A binder for this site on the nuclear transport factor 2 family protein from Nocardia has to cover a largely helical surface where acidic and basic side chains lie among small alanines, a leucine and a phenylalanine. It must shield the nonpolar patches from water while leaving the neighbouring charges paired or solvated. The structures described here, and every gain, loss or tie, were computed and not measured.

Target sequence: MSEPERTRHLYADLQHFYAAQMRLLDDGFAEEWAATFEPDGSLVQSHRSSARKGRADIADGLRRTVERLRASGTVRRHWIGNITIENDSAAADVIHTRYYALIVESDGEQAPRVHLSADIRDQLVPDRHTWLVRERTITHDPVPTTTPGK

Starting binder, a 64-residue minibinder with three helices: MNEELLKEAEALRDALIALGDIKDAQGGKFTPEQRKAYVETFEAYVKLAAEIGMDKVVEYLKSR

Predicted starting complex, target first:
């Protein structure tokens, strides 16, 4: 397989990985979504004071979100794009990616709305035919001013 | 055959959810014994789900 062919295959496989992962997230499969992280993987979010570390903590975070969304009758979808492979010269097989995310919410009462916009960076480790997230760093774009840190 | 494995996967997943509920009820922390059980159960779930195919497990859970 030529080098350009290998690059196209890698990018396509990454897009499929992310599509499946975001569907788990949007459908509220918290344990299955956490399983796409390494057992001790971390999820760093700019609006939180501390990272979620390990599958238990990561799954717990999504489960709490699912509970809130169910209580409000809200459907949430993560749309991602502008995915780039940001390989560096490090010798590891770790793949570094960067992409944008839009979280769109619908509650049946109003038109669908963009809830959040984010810039995301991942460290991906090969696992069998796919990847596991070692670390995900989410930087949320600015939102209308509220009382911070209450 | 494959349905038997799916039922086993669902049982492991239900155990994870139940442990999480216990954690929440007791102030958000596992005891050392509960943490060990949670980690072991999660590893068993992931191993079985990989054997079946995670997409098939999710499809099964949706039908429930």
């Amino acid at each position: 397989m030529s080098e350009p062919e290998r690059t196209r295959h890698l990018y396509a496989d990454l897009q499929h990985f992310y599509a499946a992962q975001m569907r788990l997230l949007d459908d509220g499969f918290a344990e299955e979504w956490a399983a796409t992280f390494e057992p001790d993987g971390s999820l760093v979010q700019s609006h939180r004071s501390s990272a979620r570390k390990g599958r238990a903590d990561i799954a717990d975070g999504l489960r709490r979100t699912v509970e809130r969304l169910r209580a409000s009758g809200t459907v949430r979808r993560h749309w991602i794009g502008n995915i780039t492979i940001e390989n560096d010269s490090a010798a590891a097989d770790v793949i570094h990616t960067r992409y944008y995310a839009l979280i769109v919410e619908s509650d049946g009462e109003q038109a669908p709305r963009v809830h959040l916009s984010a810039d995301i960076r991942d460290q991906l480790v090969p696992d069998r035919h796919t990847w596991l997230v070692r670390e995900r760093t989410i930087t949320h774009d600015p939102v209308p001013t509220t009382t911070p840190g209450k | 055959m494959n349905e038997e494995l799916l039922k086993e996967a669902e049982a492991l997943r239900d155990a994870l959810i139940a442990l999480g509920d216990i954690k929440d009820a007791q102030g958000g922390k596992f005891t050392p014994e509960q943490r060990k059980a949670y980690v072991e159960t999660f590893e068993a779930y992931v191993k079985l789900a990989a054997e079946i195919g995670m997409d098939k497990v999710v499809e099964y859970l949706k039908s429930r």

All mutations were in the binder. Each mutant was made from, and compared with, the best design at that point, called the parent.

## Mutant 1: Lys62Glu

Lys62, on the binder's third helix, formed a salt bridge with target Asp27 and lay against target Phe29. With glutamate there, the design was a much poorer predicted binder and was dropped. No reliable pose emerged. The charge reversal would set one carboxylate beside another, so repulsion from Asp27 is a likely cause.

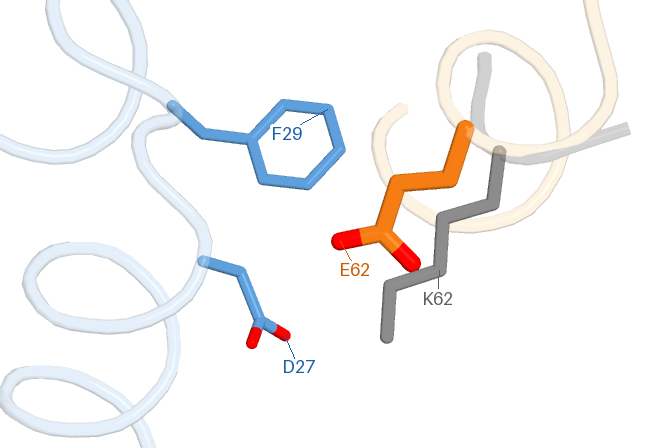
Lys62Glu near target Asp27 and Phe29, laid onto the parent's pose, with the old side chain gray, the new one orange and target residues blue. Throughout, dashed lines are the polar contacts of just the one model drawn; the text follows the consensus of the predictions, so the two can differ.

## Mutant 2: Asp24Gln/Tyr38Leu/Tyr45Asn

Asp24, on the first helix, paired with target Arg64 but also sat near the like-charged target Asp60. On the second helix, Tyr38 rested on target Ala56, and Tyr45 both covered and hydrogen-bonded to target Glu32. This mutant was a far poorer predicted binder and could not be placed with confidence. Giving up two aromatic rings and a charge pair may have removed too much interface, though the three effects cannot be separated.

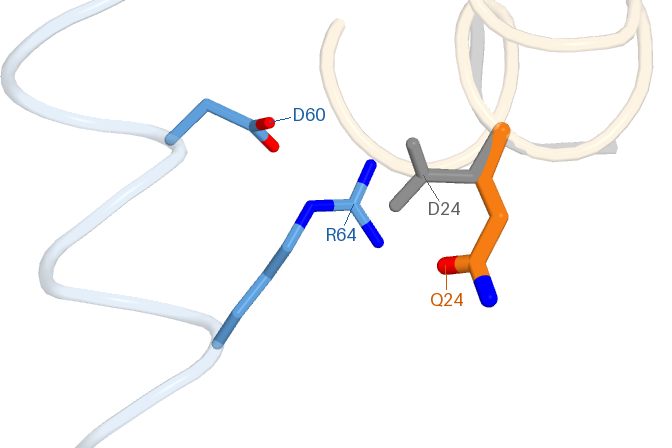
Asp24Gln with target Asp60 and Arg64, superimposed on the parent's pose.

## Mutant 3: Leu16Arg/Ile17Gln

These first-helix neighbours both faced target Glu31, Leu16 packing against it and Ile17 only grazing it. Replacing them gave a much poorer predicted binder, with no dependable pose. Arginine might seem a natural partner for glutamate, but the two mutations together stripped nonpolar surface from the helix, which may have mattered more.

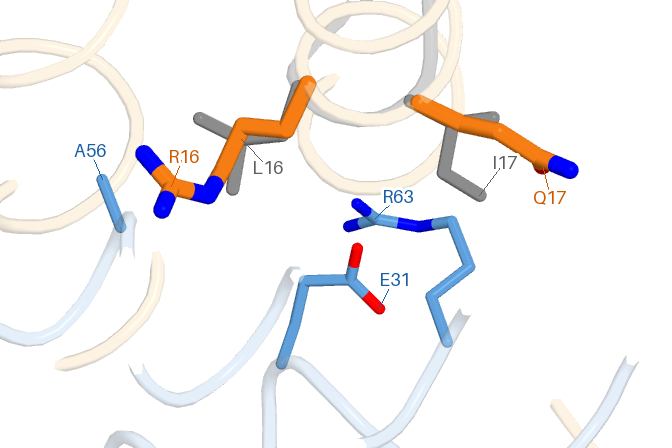
Leu16Arg/Ile17Gln laid onto the parent's pose, with target Glu31, Ala56 and Arg63.

## Mutant 4: Leu61Ile

Leu61, on the third helix, lay against the ring of target Phe29. The isoleucine version was a better predicted binder and became the parent. Ile61 kept that contact, and others appeared across the binder: Ile17 with target Glu31, the loop residue Phe30 with target Ala56, and Phe42 with target Ala34. Moving the branch point of the side chain may have let the whole bundle seat a little differently.

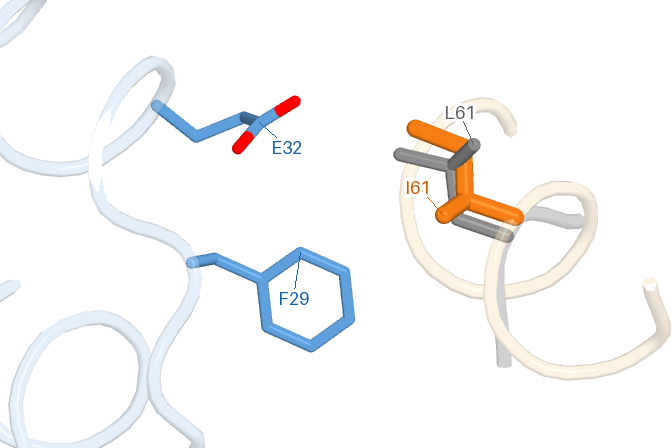
Leu61Ile beside target Phe29 and Glu32.

## Mutant 5: Arg13Thr/Phe42Trp/Ala50Ile

Arg13, on the first helix, formed salt bridges with target Glu31 and Glu32. On the second helix, Phe42 covered target Glu31, Ala34, Ala35 and Arg55, while Ala50 just brushed target Arg128. The result was a far poorer predicted binder that lacked a trustworthy pose. Threonine cannot neutralise the glutamate pair, and either enlarged side chain could have caused crowding, so several explanations remain open.

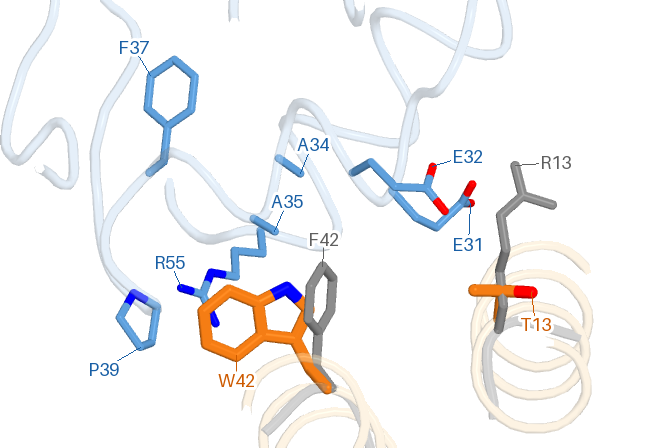
Phe42Trp and Arg13Thr overlaid on the parent's pose, among target residues including Glu31, Glu32, Ala35 and Arg55.

## Mutant 6: Glu8Arg/Asp14Ser/Val39Lys

Glu8 and Asp14 on the first helix and Val39 on the second had no lasting contact with the target. Changing all three produced a better predicted binder, which took over as parent. The new residues made no steady contact either, so the interface does not explain the gain. The binder became more positive, which might suit the site's acidic residues at a distance.

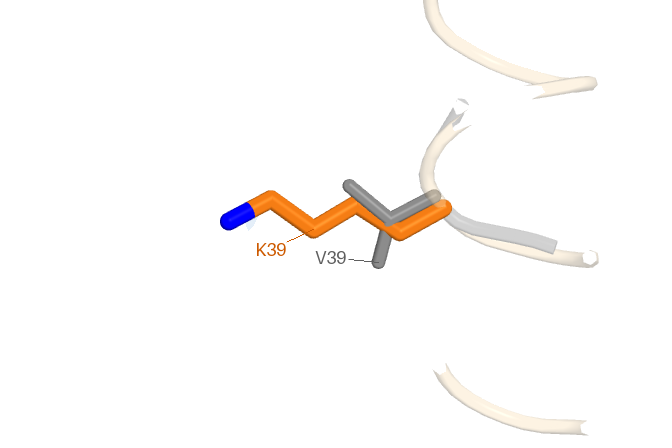
Val39Lys, with no target residue close enough to be drawn.

## Mutant 7: Lys23Tyr/Val58Met

Lys23, on the first helix, formed a salt bridge with target Asp57, and Val58, on the third, touched target Phe29. This mutant was about as good a predicted binder as the parent, which was retained. Tyr23 lay across target Ala56, Asp57 and Asp60 and hydrogen-bonded to Asp57. Met58 reached target Glu32 as well as Phe29, and binder Tyr38 met target Arg55. However, binder Ile61 left Phe29 and binder Lys62 lost its bridge to target Asp27, so gains and losses may have cancelled.

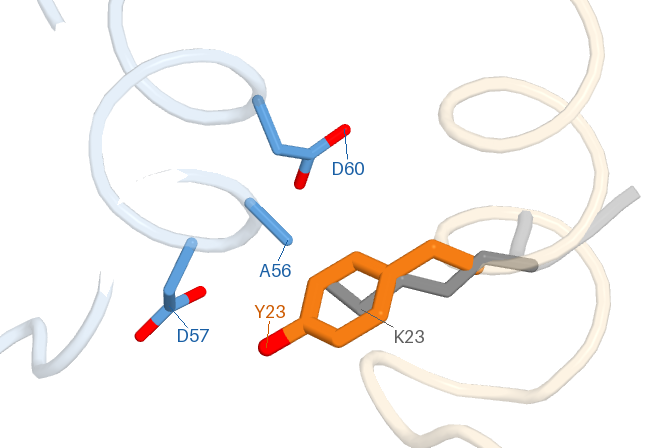
Lys23Tyr with target Ala56, Asp57 and Asp60.

## Mutant 8: Phe42Asp

Phe42 spread its ring over target Glu31, Ala34, Ala35 and Arg55. With aspartate in its place, the design was neither a better nor a poorer predicted binder, and it was not adopted. Asp42 gave up the packing and formed a salt bridge with Arg55, which apparently compensated. A residue with many neighbours is not necessarily irreplaceable.

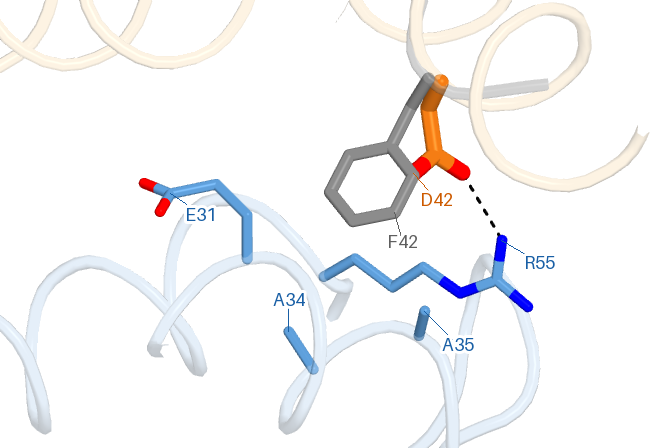
Phe42Asp with target Glu31, Ala34, Ala35 and Arg55.

## Mutant 9: Ile17Lys/Val46Tyr/Val58Ile

Ile17 rested on target Glu31, Val46 on the second helix skimmed target Ala35 and Arg55, and Val58 contacted target Phe29. A much poorer predicted binder resulted, and its pose was uncertain. Tyrosine may have been too bulky at position 46, or a charge unwelcome at 17. As in mutant 3, a polar replacement for Ile17 accompanied a large loss without being tested alone.

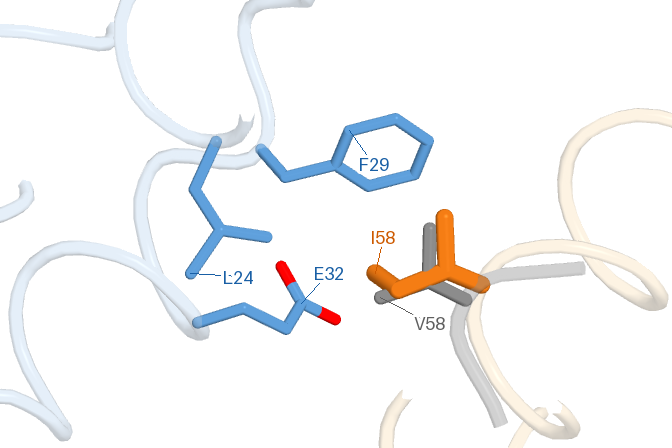
Val58Ile with target Leu24, Phe29 and Glu32.

## Mutant 10: Phe30Met/Lys62Ser

Phe30 reached from its loop to target Ala56, while Lys62 engaged target Asp27 and Phe29. The double mutant was a far poorer predicted binder. Met30 had no steady contact, and Ser62 only grazed Phe29. Elsewhere, binder Arg13 lost its bridge to target Glu31, binder Lys23 switched from target Asp57 to Asp60, and binder Asp24 came near the like-charged target Glu67. Weakening two separate contact points probably loosened the fit as a whole.

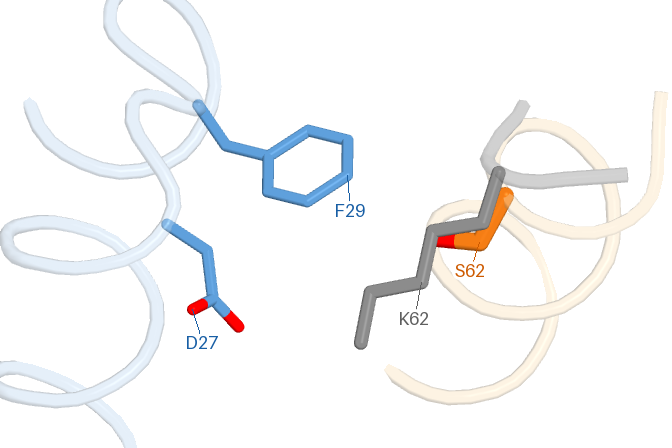
Lys62Ser next to target Asp27 and Phe29.

## Mutant 11: Leu16Arg/Lys23Asn/Asp24Lys

Along the first helix, Leu16 touched target Glu31, Lys23 paired with target Asp57, and Asp24 paired with target Arg64 close to Asp60. Here the outcome was a much poorer predicted binder, in a shifted pose. Arg16 bridged target Glu31 and Asp60, but Asn23 scarcely reached Arg64 and Lys24 found no steady partner. Binder Arg13 lost Glu31, and binder Phe30 and Tyr38 came off target Ala56. The new salt bridges seem not to have repaid the contacts lost.

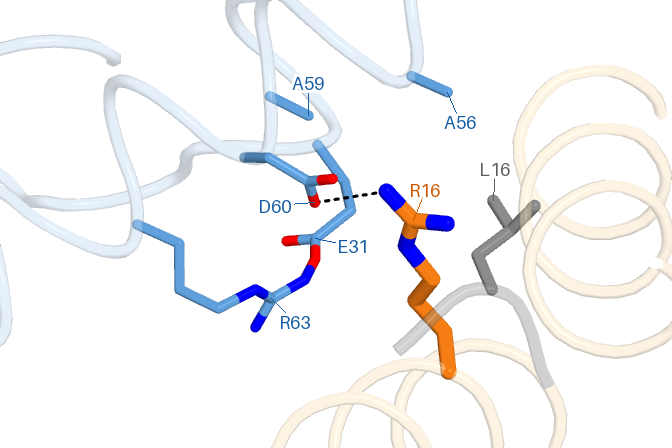
Leu16Arg with target Glu31, Ala56, Ala59, Asp60 and Arg63.

## Mutant 12: Ile17Pro

Ile17 lay against target Glu31 from within the first helix. Proline at this position made for a far poorer predicted binder. Pro17 touched target Arg63 instead, while binder Lys23 lost target Asp57 and binder Phe30 lost target Ala56. Proline has no backbone NH for a helical hydrogen bond, so it probably distorted the helix and displaced the residues that follow.

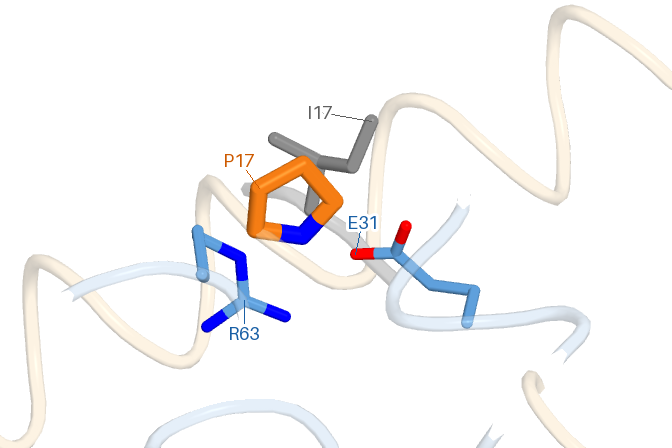
Ile17Pro with target Glu31 and Arg63.

## Mutant 13: Phe42Ile/Lys62Pro

Phe42 sat on target Glu31, Ala34, Ala35 and Arg55, and Lys62 on target Asp27 and Phe29. The mutant was a much poorer predicted binder, with no credible placement on the target. Position 42 had already tolerated aspartate, so suspicion falls more on proline, which removes the lysine's contacts and could disrupt the helix end. Isoleucine was not tested alone, however.

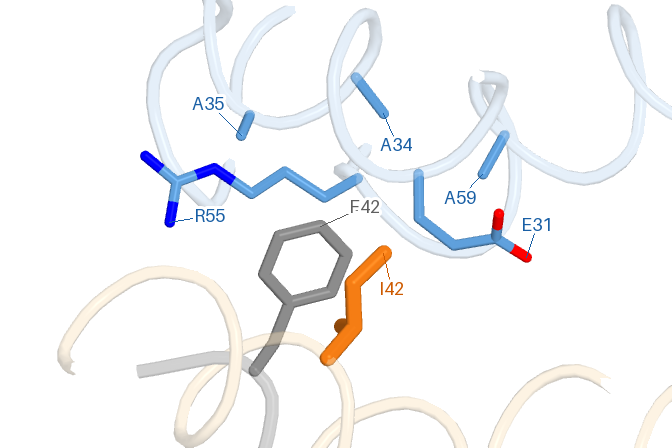
Phe42Ile with target Glu31, Ala34, Ala35, Arg55 and Ala59.

## Mutant 14: Leu6Phe/Ile61Leu

Leu6, early in the first helix, had no steady target contact, and Ile61 touched target Phe29. The pair of mutations left an essentially equal predicted binder, and the parent stayed. Phe6 remained out of contact, and Leu61 met Phe29 as isoleucine had. The advantage of isoleucine in mutant 4 may therefore have depended on the surrounding sequence, unless Phe6 offset its loss.

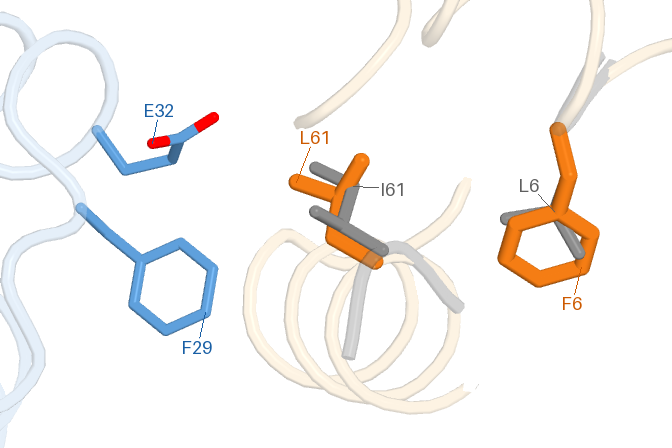
Ile61Leu and Leu6Phe, with target Phe29 and Glu32.

## Mutant 15: Phe42Leu/Val46Asp/Met54Phe

Phe42 covered target Glu31, Ala34, Ala35 and Arg55, with Val46 lightly touching the last two. Met54, on the third helix, lay against target Glu32. As a predicted binder, the triple mutant was on a par with the parent and did not replace it. Leu42 contacted target Glu31, Arg55 and Ala56, Asp46 paired with Arg55, and Phe54 covered Glu32 and Ala35. Meanwhile binder Leu16 left Glu31 and binder Lys23 left target Asp57, suggesting an even exchange of contacts.

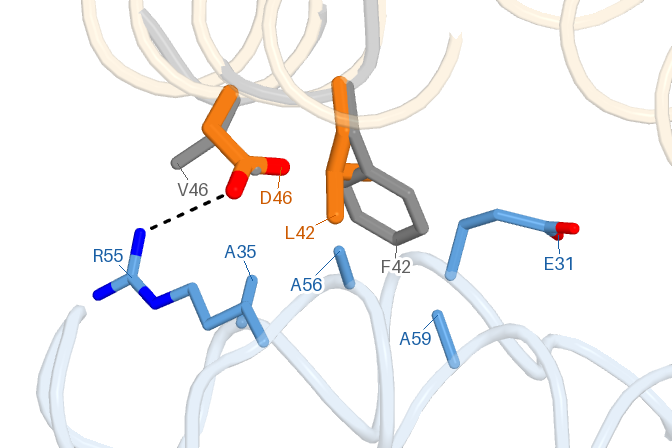
Phe42Leu and Val46Asp with target Glu31, Ala35, Arg55, Ala56 and Ala59, the parent laid onto the new pose.

## Mutant 16: Lys23Glu/Lys62Glu

Both lysines paired with target aspartates, Lys23 with Asp57 and Lys62 with Asp27, and Lys62 also touched target Phe29. Reversing both charges yielded a far poorer predicted binder that settled into no reliable pose. Each glutamate would face an acid, making repulsion a plausible cause. Lys62Glu alone had been very costly in mutant 1, so the share of Lys23Glu is unknown.

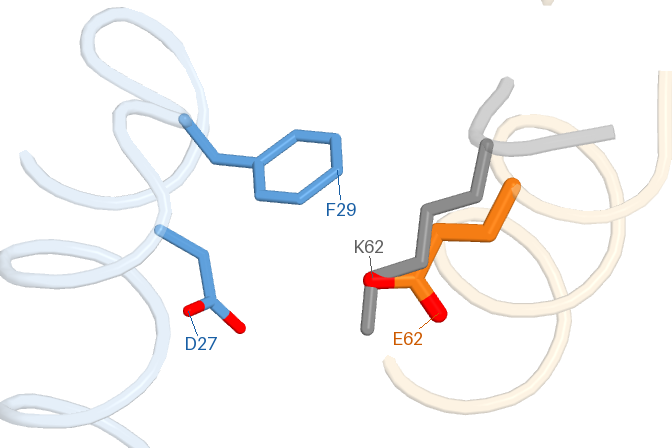
Lys62Glu with target Asp27 and Phe29.

## Mutant 17: Met54Leu

Met54 packed against target Glu32. The leucine mutant was a poorer predicted binder and was set aside. Leu54 still touched Glu32, so the contacts offer no clear reason. Both methionine and the phenylalanine of mutant 15 reach farther than leucine, and they may have filled this space better.

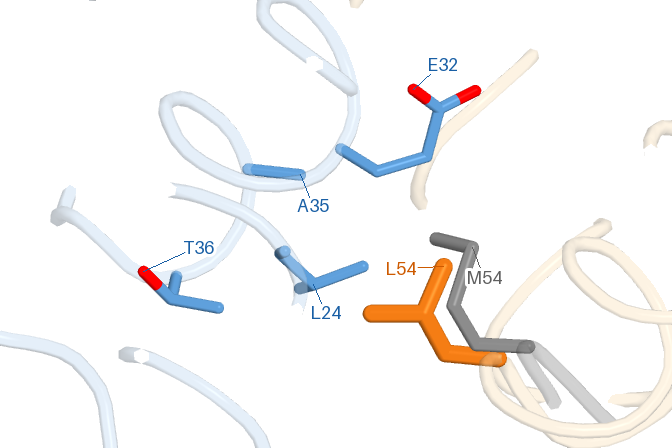
Met54Leu with target Leu24, Glu32, Ala35 and Thr36.

## Mutant 18: Leu16Val/Ile61Leu

Leu16 rested on target Glu31 and Ile61 on target Phe29. This combination was a better predicted binder and became the parent. Val16 only grazed Glu31, while Leu61 kept Phe29. Binder Lys23 moved from target Asp57 to Asp60, near Arg64, and binder Arg13 approached target Arg63. Binder Phe30 and Phe42 lost target Ala56 and Ala34, respectively. These contacts do not explain the gain. Since Ile61Leu was part of a neutral mutant earlier, the smaller Val16 may have eased the fit, but it was never tested alone.

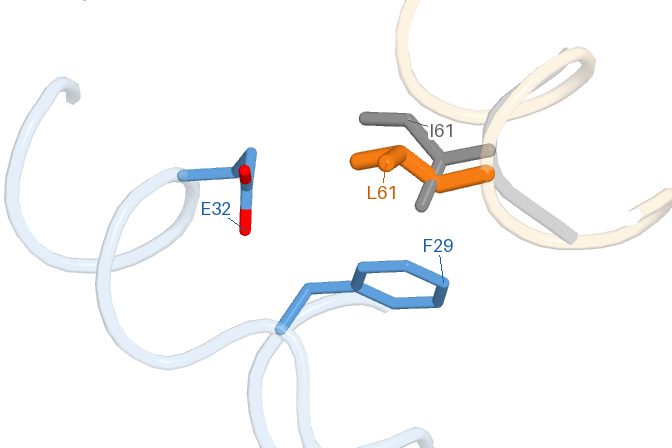
Ile61Leu with target Phe29 and Glu32.

## The resulting design

Mutant 18 was the best design overall, a far better predicted binder than the start, with a confidently modelled interface. It carried Glu8Arg/Asp14Ser/Leu16Val/Val39Lys, position 61 having returned to leucine.

Final sequence: MNEELLKRAEALRSAVIALGDIKDAQGGKFTPEQRKAYKETFEAYVKLAAEIGMDKVVEYLKSR

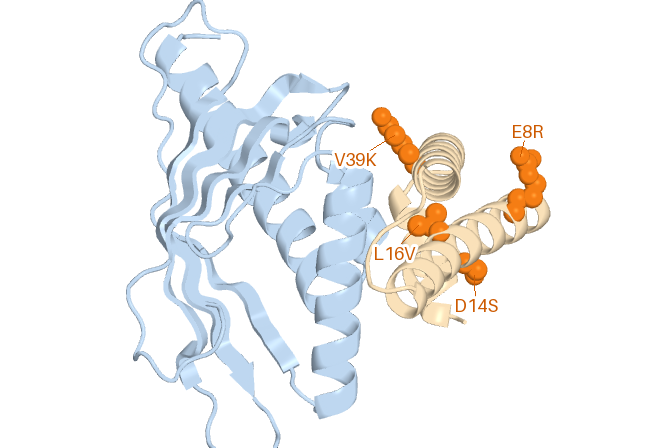
The final complex, with the target pale blue, the binder pale orange and side chains that differ from the start as orange spheres.

## What the target wants

The predictions favor nonpolar cover for target Phe29, supplied by binder Val58, leucine or isoleucine at 61, and the long chain of Lys62. Every mutant that replaced Lys62 was a much poorer predicted binder. Its bridge to target Asp27 was absent from the final model, so its length may matter as well as its charge.

At target Glu31 and Glu32, the favored arrangement combined a positive charge, binder Arg13, with the hydrogen bond of Tyr45 and packing from Ile17 and Met54, although Arg13 and Tyr45 were never changed alone. Around target Ala35, Arg55 and Ala56, the binder used Tyr38, Phe42 and Val46 for packing and Glu43 for a salt bridge. Position 42 also accepted an acid that paired with Arg55, and position 23 accepted tyrosine in one combination in place of the lysine facing target Asp57 or Asp60.

The predictions argue against an acid at binder position 62, proline within the contacting helices and leucine at 54. Less firmly, because these came in combinations, they disfavor arginine at 16 and polar residues at 17. They favor keeping the core contacts intact, with a small nonpolar residue at 16 and, tentatively, a more positive surface outside the interface.